Learning from mutations in a minibinder for an SRPBCC family protein

The target is an SRPBCC family protein from Chloroflexota, possibly one domain of a longer chain.

Target sequence: MKAIQVKASRIIDAPPADVYAVIRDYNVGHQAILPRPPFEEMIVEKGGVGAGTVLRLRLKVYGQVYHYHQAVSEPEPGRVILEEDLNSTQRTRFIFEAVDGGRKTNITIHSEYPPAPGIAGFFQRYMIPAVTRPVYHRELNLLADYLRDQAQASSQPNTAKA

Starting design, a 94-residue minibinder: MTKEEFLEQLKKADIKQLEGLEDYLKDELGVEVELDDEEGILIYYNSSYPYADEVVDAYKKSVDEFKEYLKENGWLDEEVEDEIDKYFYNIKEV

Backbone model:
């Protein structure tokens, strides 16, 4: 059976370099935009910024706990970040495309999930994308908010201090 | 494998999958799922939630594709299809 595909995209009002920097930083930026729920914990075991990072994730979806142990690589630095599960063929790509002359970014989250064997796999083929895409849109919205808040903080640091 | 054994496997697979998603579907996506011994999977959905229709459509496509697989492999006759329809197509907008 073919791998199950999930895609979500959003245009972010920030240049690709700024958006990429948030996602590649698993210590700060990526932590801040991780949707909770369903994510409960993302632990950096190794690295923490870009390729060479190793993560453990714990998700809780309605009493079911899912553990992922992932390696991060940057197969196209500045354009693609890849997260590969070490215990399955599950993987997720963040794809960053310049739009509006490089002033904005079209970011795509693209995941591939191995289907369960048997009857469950037929339902997962359509159900996993349908229930997962809202989570990815929430992540992309948190990302947009994070970058907007950073831009506002930078434009008015300390104007009201003392 | 008997028809009843097949249907029991189907119920076991559905229960396991749906129990993990029940509150998420209801609270976040507006899709309430109940399992009934006689009527099968009961789905109630609220189209005021932005993703509810998409989830219900994905469910229907899953059932349709499952039936096509059974048909292609010679496992789908009128009695099996009637049981699948009874078990899976109890869907109501609320």
């Amino acid at each position: 059976m073919k791998a199950i595909q999930v895609k979500a995209s959003r245009i972010i009002d920030a240049p690709p370099a700024d958006v990429y920097a948030v996602i590649r930083d698993y210590n700060v930026g990526h932590q801040a935009i991780l949707p909770r729920p369903p994510f409960e914990e993302m632990i950096v075991e190794k690295g923490g910024v870009g390729a060479g990072t190793v993560l453990r994730l714990r998700l809780k979806v309605y009493g079911q706990v899912y553990h992922y142990h992932q390696a991060v690589s940057e197969p196209e630095p500045g354009r693609v970040i890849l997260e590969e599960d070490l215990n399955s063929t599950q993987r997720t790509r963040f794809i960053f495309e310049a739009v509006d002359g490089g002033r904005k970014t079209n970011i795509t989250i693209h995941s591939e999930y191995p289907p369960a064997p048997g009857i469950a796999g037929f339902f997962q083929r359509y159900m996993i994308p349908a229930v997962t895409r809202p989570v990815y849109h929430r992540e992309l919205n948190l990302l947009a908010d994070y970058l907007r808040d950073q831009a506002q903080a930078s434009s008015q640091p300390n104007t009201a201090k003392a | 494998m008997t028809k009843e054994e097949f249907l029991e496997q189907l119920k076991k697979a559905d229960i396991k999958q749906l129990e993990g998603l029940e509150d998420y579907l209801k609270d976040e996506l507006g899709v309430e799922v109940e399992l009934d011994d006689e009527e099968g999977i009961l789905i109630y959905y609220n189209s005021s939630y932005p993703y509810a229709d998409e989830v219900v459509d994905a469910y229907k496509k899953s059932v349709d594709e499952f039936k096509e697989y059974l048909k292609e492999n010679g496992w789908l006759d009128e009695e099996v299809e009637d049981e699948i329809d009874k078990y899976f197509y109890n869907i109501k907008e609320v």

Every structure and every binding outcome described here comes from computation, not from an experiment.

Problem: The first step starts from the design above, the first current lead. It makes E28I on helix 2, with Y51R and Y69Q on helix 3. What happens when one charge becomes greasy and two aromatic rings become polar?

Solution: The variant is a poorer predicted binder, so the lead stays. Glu28 forms a salt bridge with the target's Arg138, Tyr51 packs against the target's Pro134 and His137, and Tyr69 against its Phe122. The variant's own placement is too uncertain to read new contacts. Losing the charge pair and both rings probably hurts, though the shares can't be separated.

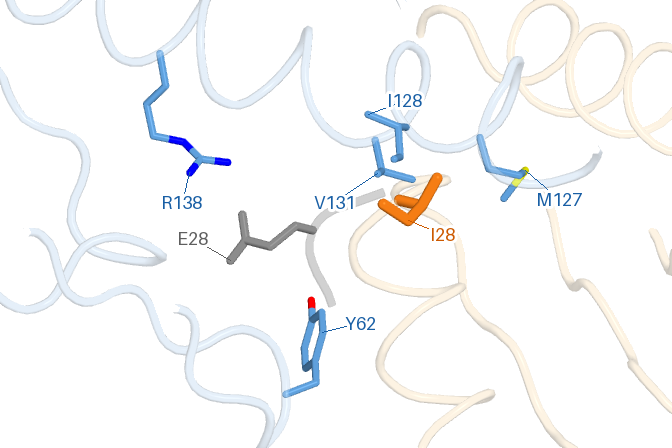
E28I laid onto the earlier design's pose, with the old side chain gray, the new one orange, and target residues including Tyr62, Val131 and Arg138 blue. Only one of the repeated predictions is pictured each time, with dashes for its possible hydrogen bonds; a bond that most other predictions lack is treated as absent in the text.

Problem: Now L29K on helix 2 joins E54A and E65I on helix 3. Can the interface take a charge where it had leucine, and lose two glutamates?

Solution: Predicted affinity decreases, and the mutations are dropped. Leu29 sits against the target's Val131 and Pro134, while Glu54 pairs with its Arg133. Glu65 does the most: it packs on the target's Arg125 and Tyr126, forms a salt bridge with the former and hydrogen-bonds to the latter. Isoleucine can make neither polar contact, a likely part of the loss. The new pose is unreliable.

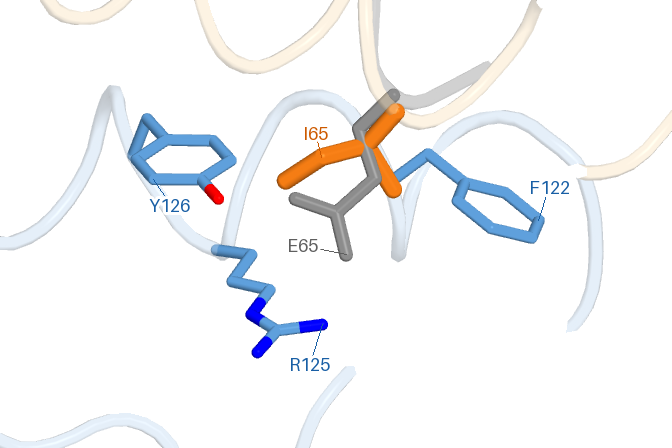
E65I laid onto the earlier design's pose, beside the target's Phe122, Arg125 and Tyr126.

Problem: E65I returns, this time with E54W and A58F, all on helix 3. Do two large aromatics offer the target more to hold?

Solution: This variant ranks lower than the current lead, which is kept. Ala58 is a small residue resting on the target's Tyr126, and Glu54 again gives up its salt bridge with Arg133. The bulk of phenylalanine and tryptophan may not fit here, but E65I could be to blame as well, and no trustworthy pose settles it.

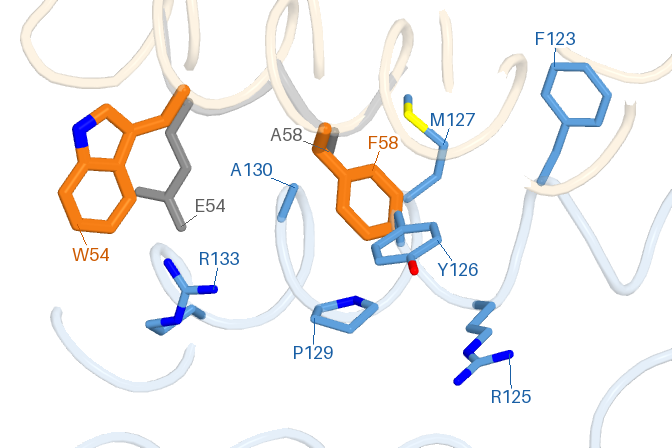
A58F and E54W laid onto the earlier design's pose, near target residues including Tyr126, Ala130 and Arg133.

Problem: Three smaller side chains come next: Q17A on helix 1, E54S on helix 3 and K86S on helix 4. What does trimming do?

Solution: The trimmed design is predicted to bind more tightly and becomes the current lead. Gln17 only brushed the target's Ala120 and Gln124, whereas Ala17 packs on its Phe123. Ser54 loses the salt bridge to Arg133 and merely grazes Ala130. Residue 86 has no steady contact before or after, and Phe6 loses its packing on Ile119. A small nonpolar residue beside Phe123 may account for some of the gain.

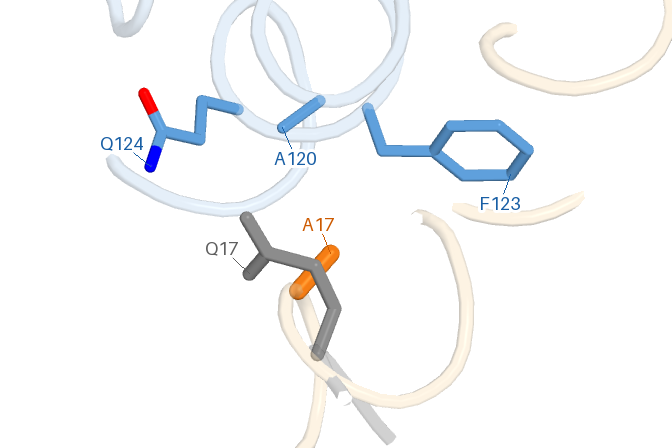
Q17A beside the target's Ala120, Phe123 and Gln124.

Problem: From this new lead, D14N on helix 1 is combined with L21E and L25D on helix 2. How does the surface respond to two new acids?

Solution: The result is a far poorer predicted binder, and the lead stands. Both leucines make only light contact, Leu21 with the target's Val61 and Val131, Leu25 with Val131 alone. Asp14 lightly touches Phe123. Acidic groups are probably unwelcome beside those valines, although the variant has no dependable pose to confirm it.

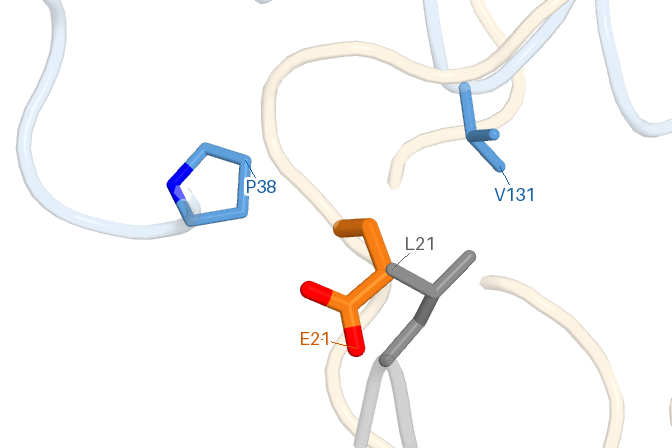
L21E laid onto the earlier design's pose, with the target's Pro38 and Val131.

Problem: The same two leucines change again, to L21I and L25K, alongside S54L on helix 3. Is a gentler change at 21 and a basic one at 25 easier to absorb?

Solution: Predicted affinity decreases sharply, so nothing is carried forward. Leu21 and Leu25 had their light valine contacts, and Ser54 brushed the target's Ala130. Lysine puts a charge near Val131, a plausible cost, but L21I and S54L came with it and the modelled placement is unclear.

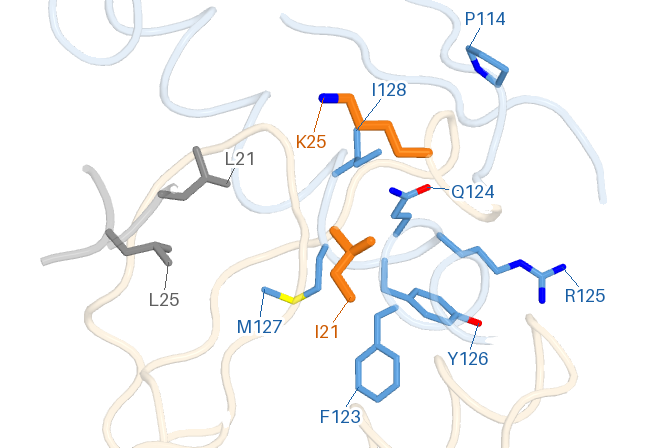
L21I and L25K laid onto the earlier design's pose, with target residues including Phe123, Tyr126 and Met127.

Problem: S62V and D64S both fall on helix 3. What is a serine worth when valine is nearly its size?

Solution: The variant ranks far lower, and the lead is unchanged. Ser62 packs on the target's Phe123 and its side chain hydrogen-bonds to that residue's backbone. Valine can't make such a bond, which probably matters. Asp64 had no steady target contact, so it is the less obvious suspect, though it isn't cleared.

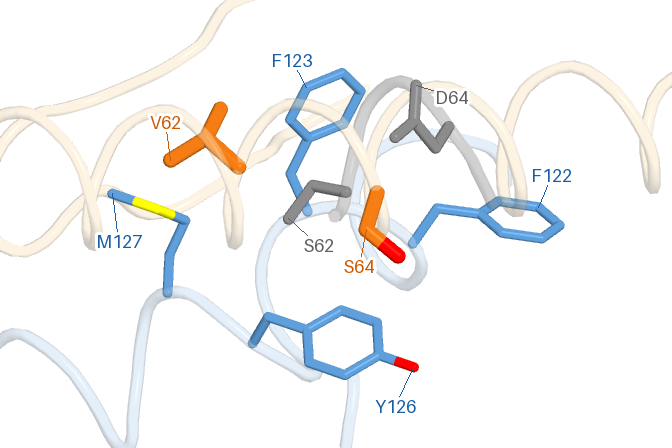
S62V and D64S laid onto the earlier design's pose, near the target's Phe122, Phe123, Tyr126 and Met127.

Problem: E22S on helix 2 is joined by A58S and K61Q on helix 3. What do three modest swaps do?

Solution: They make a much poorer predicted binder, and the current lead remains. Glu22 packs on the target's Tyr62, while Ala58 and Lys61 both pack on its Tyr126. Serine is more polar than alanine, which may suit the tyrosine's ring less well. With no firm pose, the three effects stay tangled.

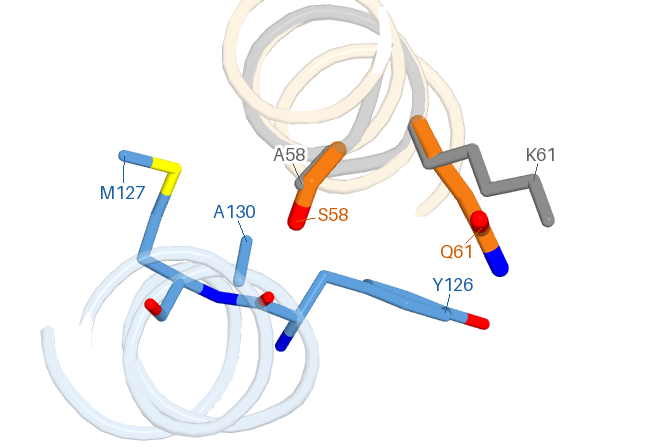
A58S and K61Q laid onto the earlier design's pose, with the target's Tyr126, Met127 and Ala130.

Problem: Next come E22D on helix 2 and S62R on helix 3. One keeps its charge on a shorter chain; the other gains a long, charged one. Which way does the prediction move?

Solution: It moves down, and by a lot, so the lead holds. Ser62 again stands to lose its packing on the target's Phe123 and its hydrogen bond to the backbone there. Arginine is probably too large for that place. Glu22 leans on the target's Tyr62, and E22D may contribute.

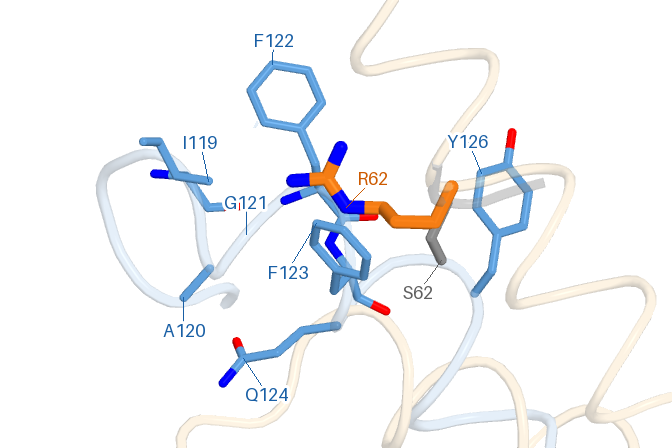
S62R laid onto the earlier design's pose, near target residues including Phe122, Phe123 and Tyr126.

Problem: Y24S on helix 2 is made with Y51H and V55D on helix 3. Can this region lose two tyrosines and a valine?

Solution: Not according to the model: the variant is predicted to bind far more weakly and is set aside. Tyr24 packs on the target's Val135, Tyr51 on Pro134 and His137, and Val55 on Ala130. Those are largely nonpolar neighbors, so the smaller or more polar replacements probably cost packing. The share of each is unknown.

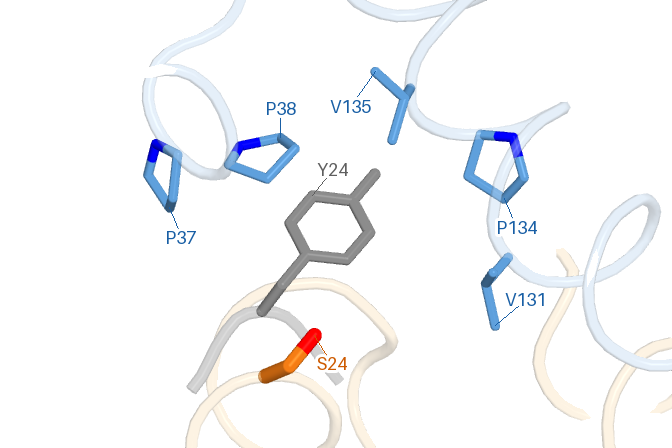
Y24S laid onto the earlier design's pose, with target residues including Val131, Pro134 and Val135.

Problem: D14Q on helix 1, G20F in the loop after it and Y69I on helix 3 are tried together. Does added bulk help?

Solution: The trio ranks far below the current lead, which stays. Gly20 lightly touches the target's Val61 and Tyr62, Asp14 touches Phe123, and Tyr69 packs on Phe122. Phenylalanine may crowd the loop, and isoleucine gives up a ring, but the uncertain pose can't say which counts.

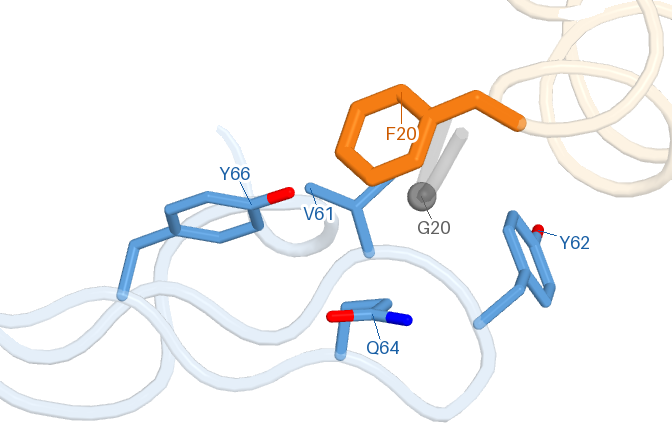
G20F near the target's Val61, Tyr62, Gln64 and Tyr66.

Problem: L10E on helix 1 and F66V on helix 3 each replace a large nonpolar side chain, one with an acid and one with something smaller. What follows?

Solution: The pair is a better predicted binder and becomes the current lead. Leu10 packed on the target's Ile119; Glu10 only skims Ala120, Phe122 and Phe123. Val66 keeps the contact with Phe122 but not the one with Ile119. Leu18 gains packing on Phe123, while Ser62, Val63 and Phe88 lose theirs. These contacts don't explain the improvement.

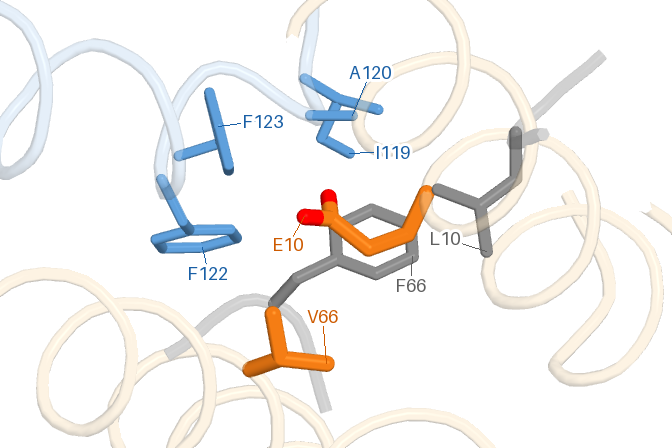
F66V and L10E beside the target's Ile119, Ala120, Phe122 and Phe123.

Problem: Position 66 changes again, to V66G, with E28N on helix 2 and E81D on helix 4. How much side chain does position 66 need?

Solution: More than glycine has, perhaps, since this variant ranks far lower and the lead is retained. Val66 packs on the target's Phe122, and glycine has no side chain to do so. Neither Glu28 nor Glu81 holds a steady target contact in this lead, but their mutations can't be excluded as causes.

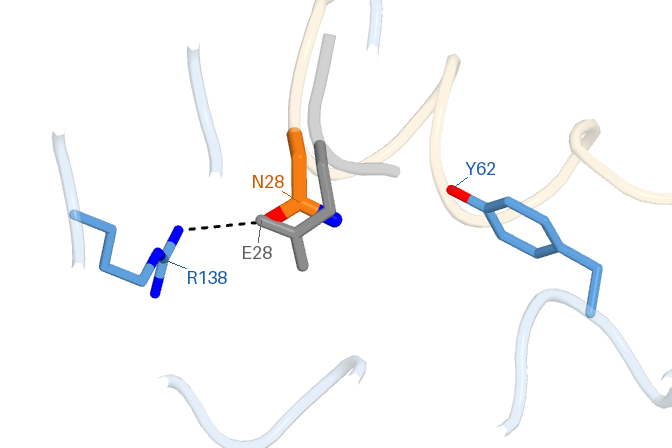
E28N near the target's Tyr62 and Arg138.

Problem: E10F and D14G on helix 1 accompany Y69F on helix 3. What do an added ring, a removed acid and a lost hydroxyl do together?

Solution: Predicted affinity increases, and all three mutations are carried forward. Phe10 now packs on the target's Phe123, which Glu10 only skimmed; Gly14 just touches that residue, and Phe69 still packs on Phe122. Ala13 gains contacts with Ile119 and Phe123, though Leu18 and Leu29 each lose one. An aromatic residue at 10 plausibly suits this nonpolar patch.

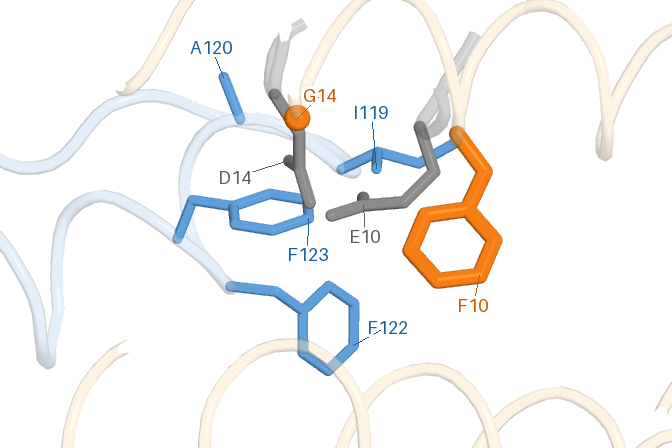
E10F and D14G beside the target's Ile119, Ala120, Phe122 and Phe123.

Problem: D23P and Y24F on helix 2 are paired with Y59L on helix 3. Does Tyr24 need its hydroxyl?

Solution: The variant is predicted to bind more weakly, so the lead keeps its tyrosine. Phe24 still packs on the target's Val131 and Val135 and adds Tyr62, but the hydrogen bond to the backbone of Val131 is gone, a likely cost. Pro23 keeps its contact with Tyr62, and Leu59 trades Met127 for Phe123. Either could also matter.

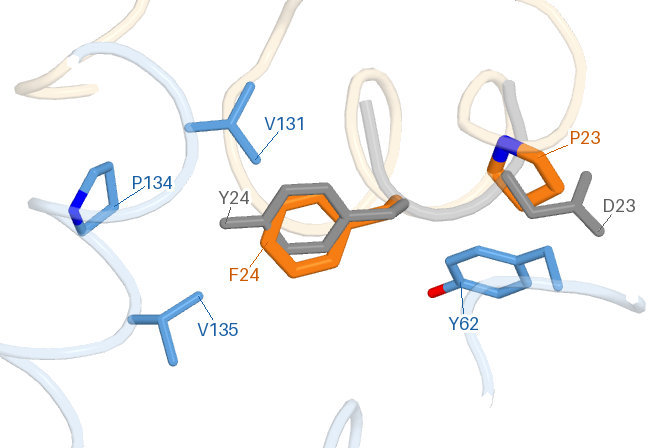
Y24F and D23P near the target's Tyr62, Val131, Pro134 and Val135.

Problem: E65A on helix 3 is made with N46D in a loop. What is left when Glu65 becomes a stub?

Solution: A far poorer predicted binder is left, and the mutations are rejected. Glu65 packed on the target's Phe122 and Tyr126, hydrogen-bonded to Tyr126 and paired with Arg125; Ala65 only grazes the first two. Residue 46 has no steady target contact either way, so the loss of Glu65's charge and reach is the likelier cause.

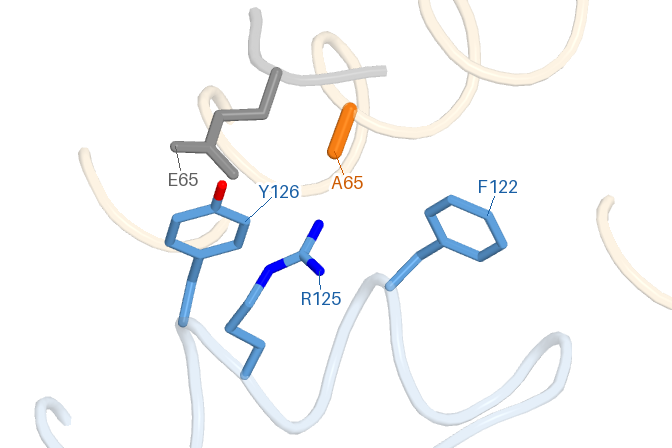
E65A beside the target's Phe122, Arg125 and Tyr126.

Problem: A13P on helix 1 and L29F on helix 2 come next. Is more nonpolar surface an advantage here?

Solution: The variant ranks far lower, and the lead stays. Phe29 packs on the target's Val131 as well as Pro134, yet Pro13 keeps Ile119 and loses Phe123. Phe10 also drops its contact with Phe123, and Tyr24 its hydrogen bond to Val131's backbone. Proline often disturbs helices, which may be the trouble, but L29F isn't cleared.

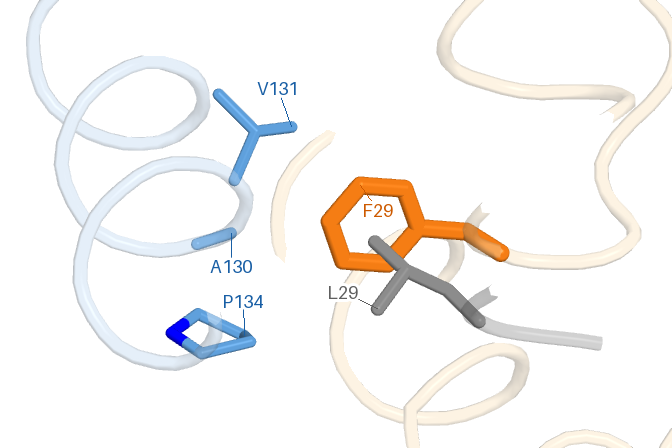
L29F near the target's Ala130, Val131 and Pro134.

Problem: E22V on helix 2 joins E65K and F69Y on helix 3. What if the charge at 65 is reversed?

Solution: The predicted binding falls steeply, and the lead is kept. Lys65 still packs on the target's Phe122 and Tyr126, but its salt bridge with Arg125 and hydrogen bond to Tyr126 vanish. Two positive charges now face each other, a probable penalty. Tyr69 still packs on Phe122, and residue 22 has no steady contact before or after.

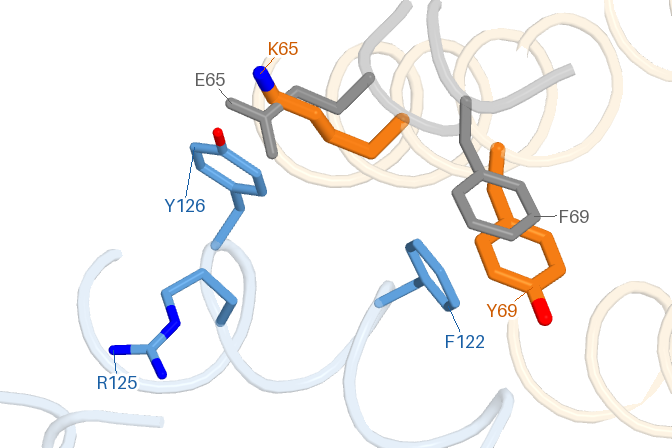
E65K and F69Y beside the target's Phe122, Arg125 and Tyr126.

The overall best design is therefore the one reached with E10F, D14G and Y69F. Relative to the start it carries L10F, D14G, Q17A, E54S, F66V, Y69F and K86S, and it is a far better predicted binder.

Final design: MTKEEFLEQFKKAGIKALEGLEDYLKDELGVEVELDDEEGILIYYNSSYPYADSVVDAYKKSVDEVKEFLKENGWLDEEVEDEIDSYFYNIKEV

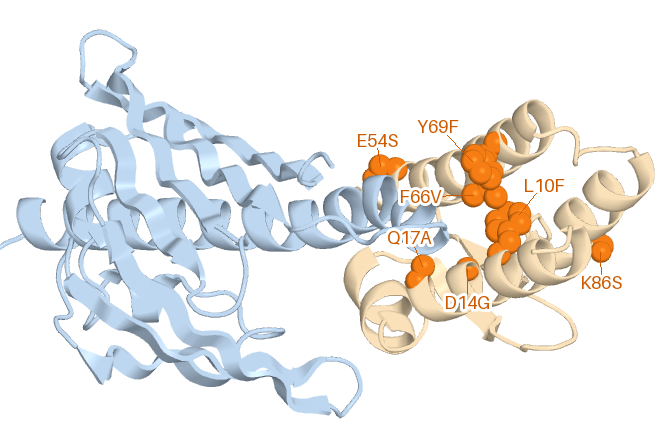
The whole final complex, with the target pale blue, the binder pale orange, and side chains that differ from the start shown as orange spheres.

What, then, does this target want from a binder? The predictions favor a mostly nonpolar face with a few well-placed polar groups. Against the target's Ile119, Phe122 and Phe123, they favor phenylalanine at 10 and 69, small alanines at 13 and 17, and valine at 66. Position 10 carries a doubt, since glutamate there also came with an improvement.

Position 65 gives the most consistent lesson: keep glutamate, facing the target's Arg125 and Tyr126. Isoleucine, alanine and lysine all came with losses, though always beside other mutations. Serine at 62 looks similarly valuable, as both valine and arginine accompanied large drops. Alanine at 58 fared better than phenylalanine or serine.

On the side facing the target's Val131, Pro134, Val135 and His137, the predictions favor tyrosine at 24 and 51 and leucine at 29, with valine at 55 against Ala130. At 54, serine did well without the original salt bridge, while alanine, tryptophan and leucine appeared only in weaker variants. What to avoid, on this evidence, is charge at 21, 25 or 29, bulk at 58 or 62, and any change at 65 that gives up its negative charge. Because the mutations came in groups, these remain leanings rather than rules.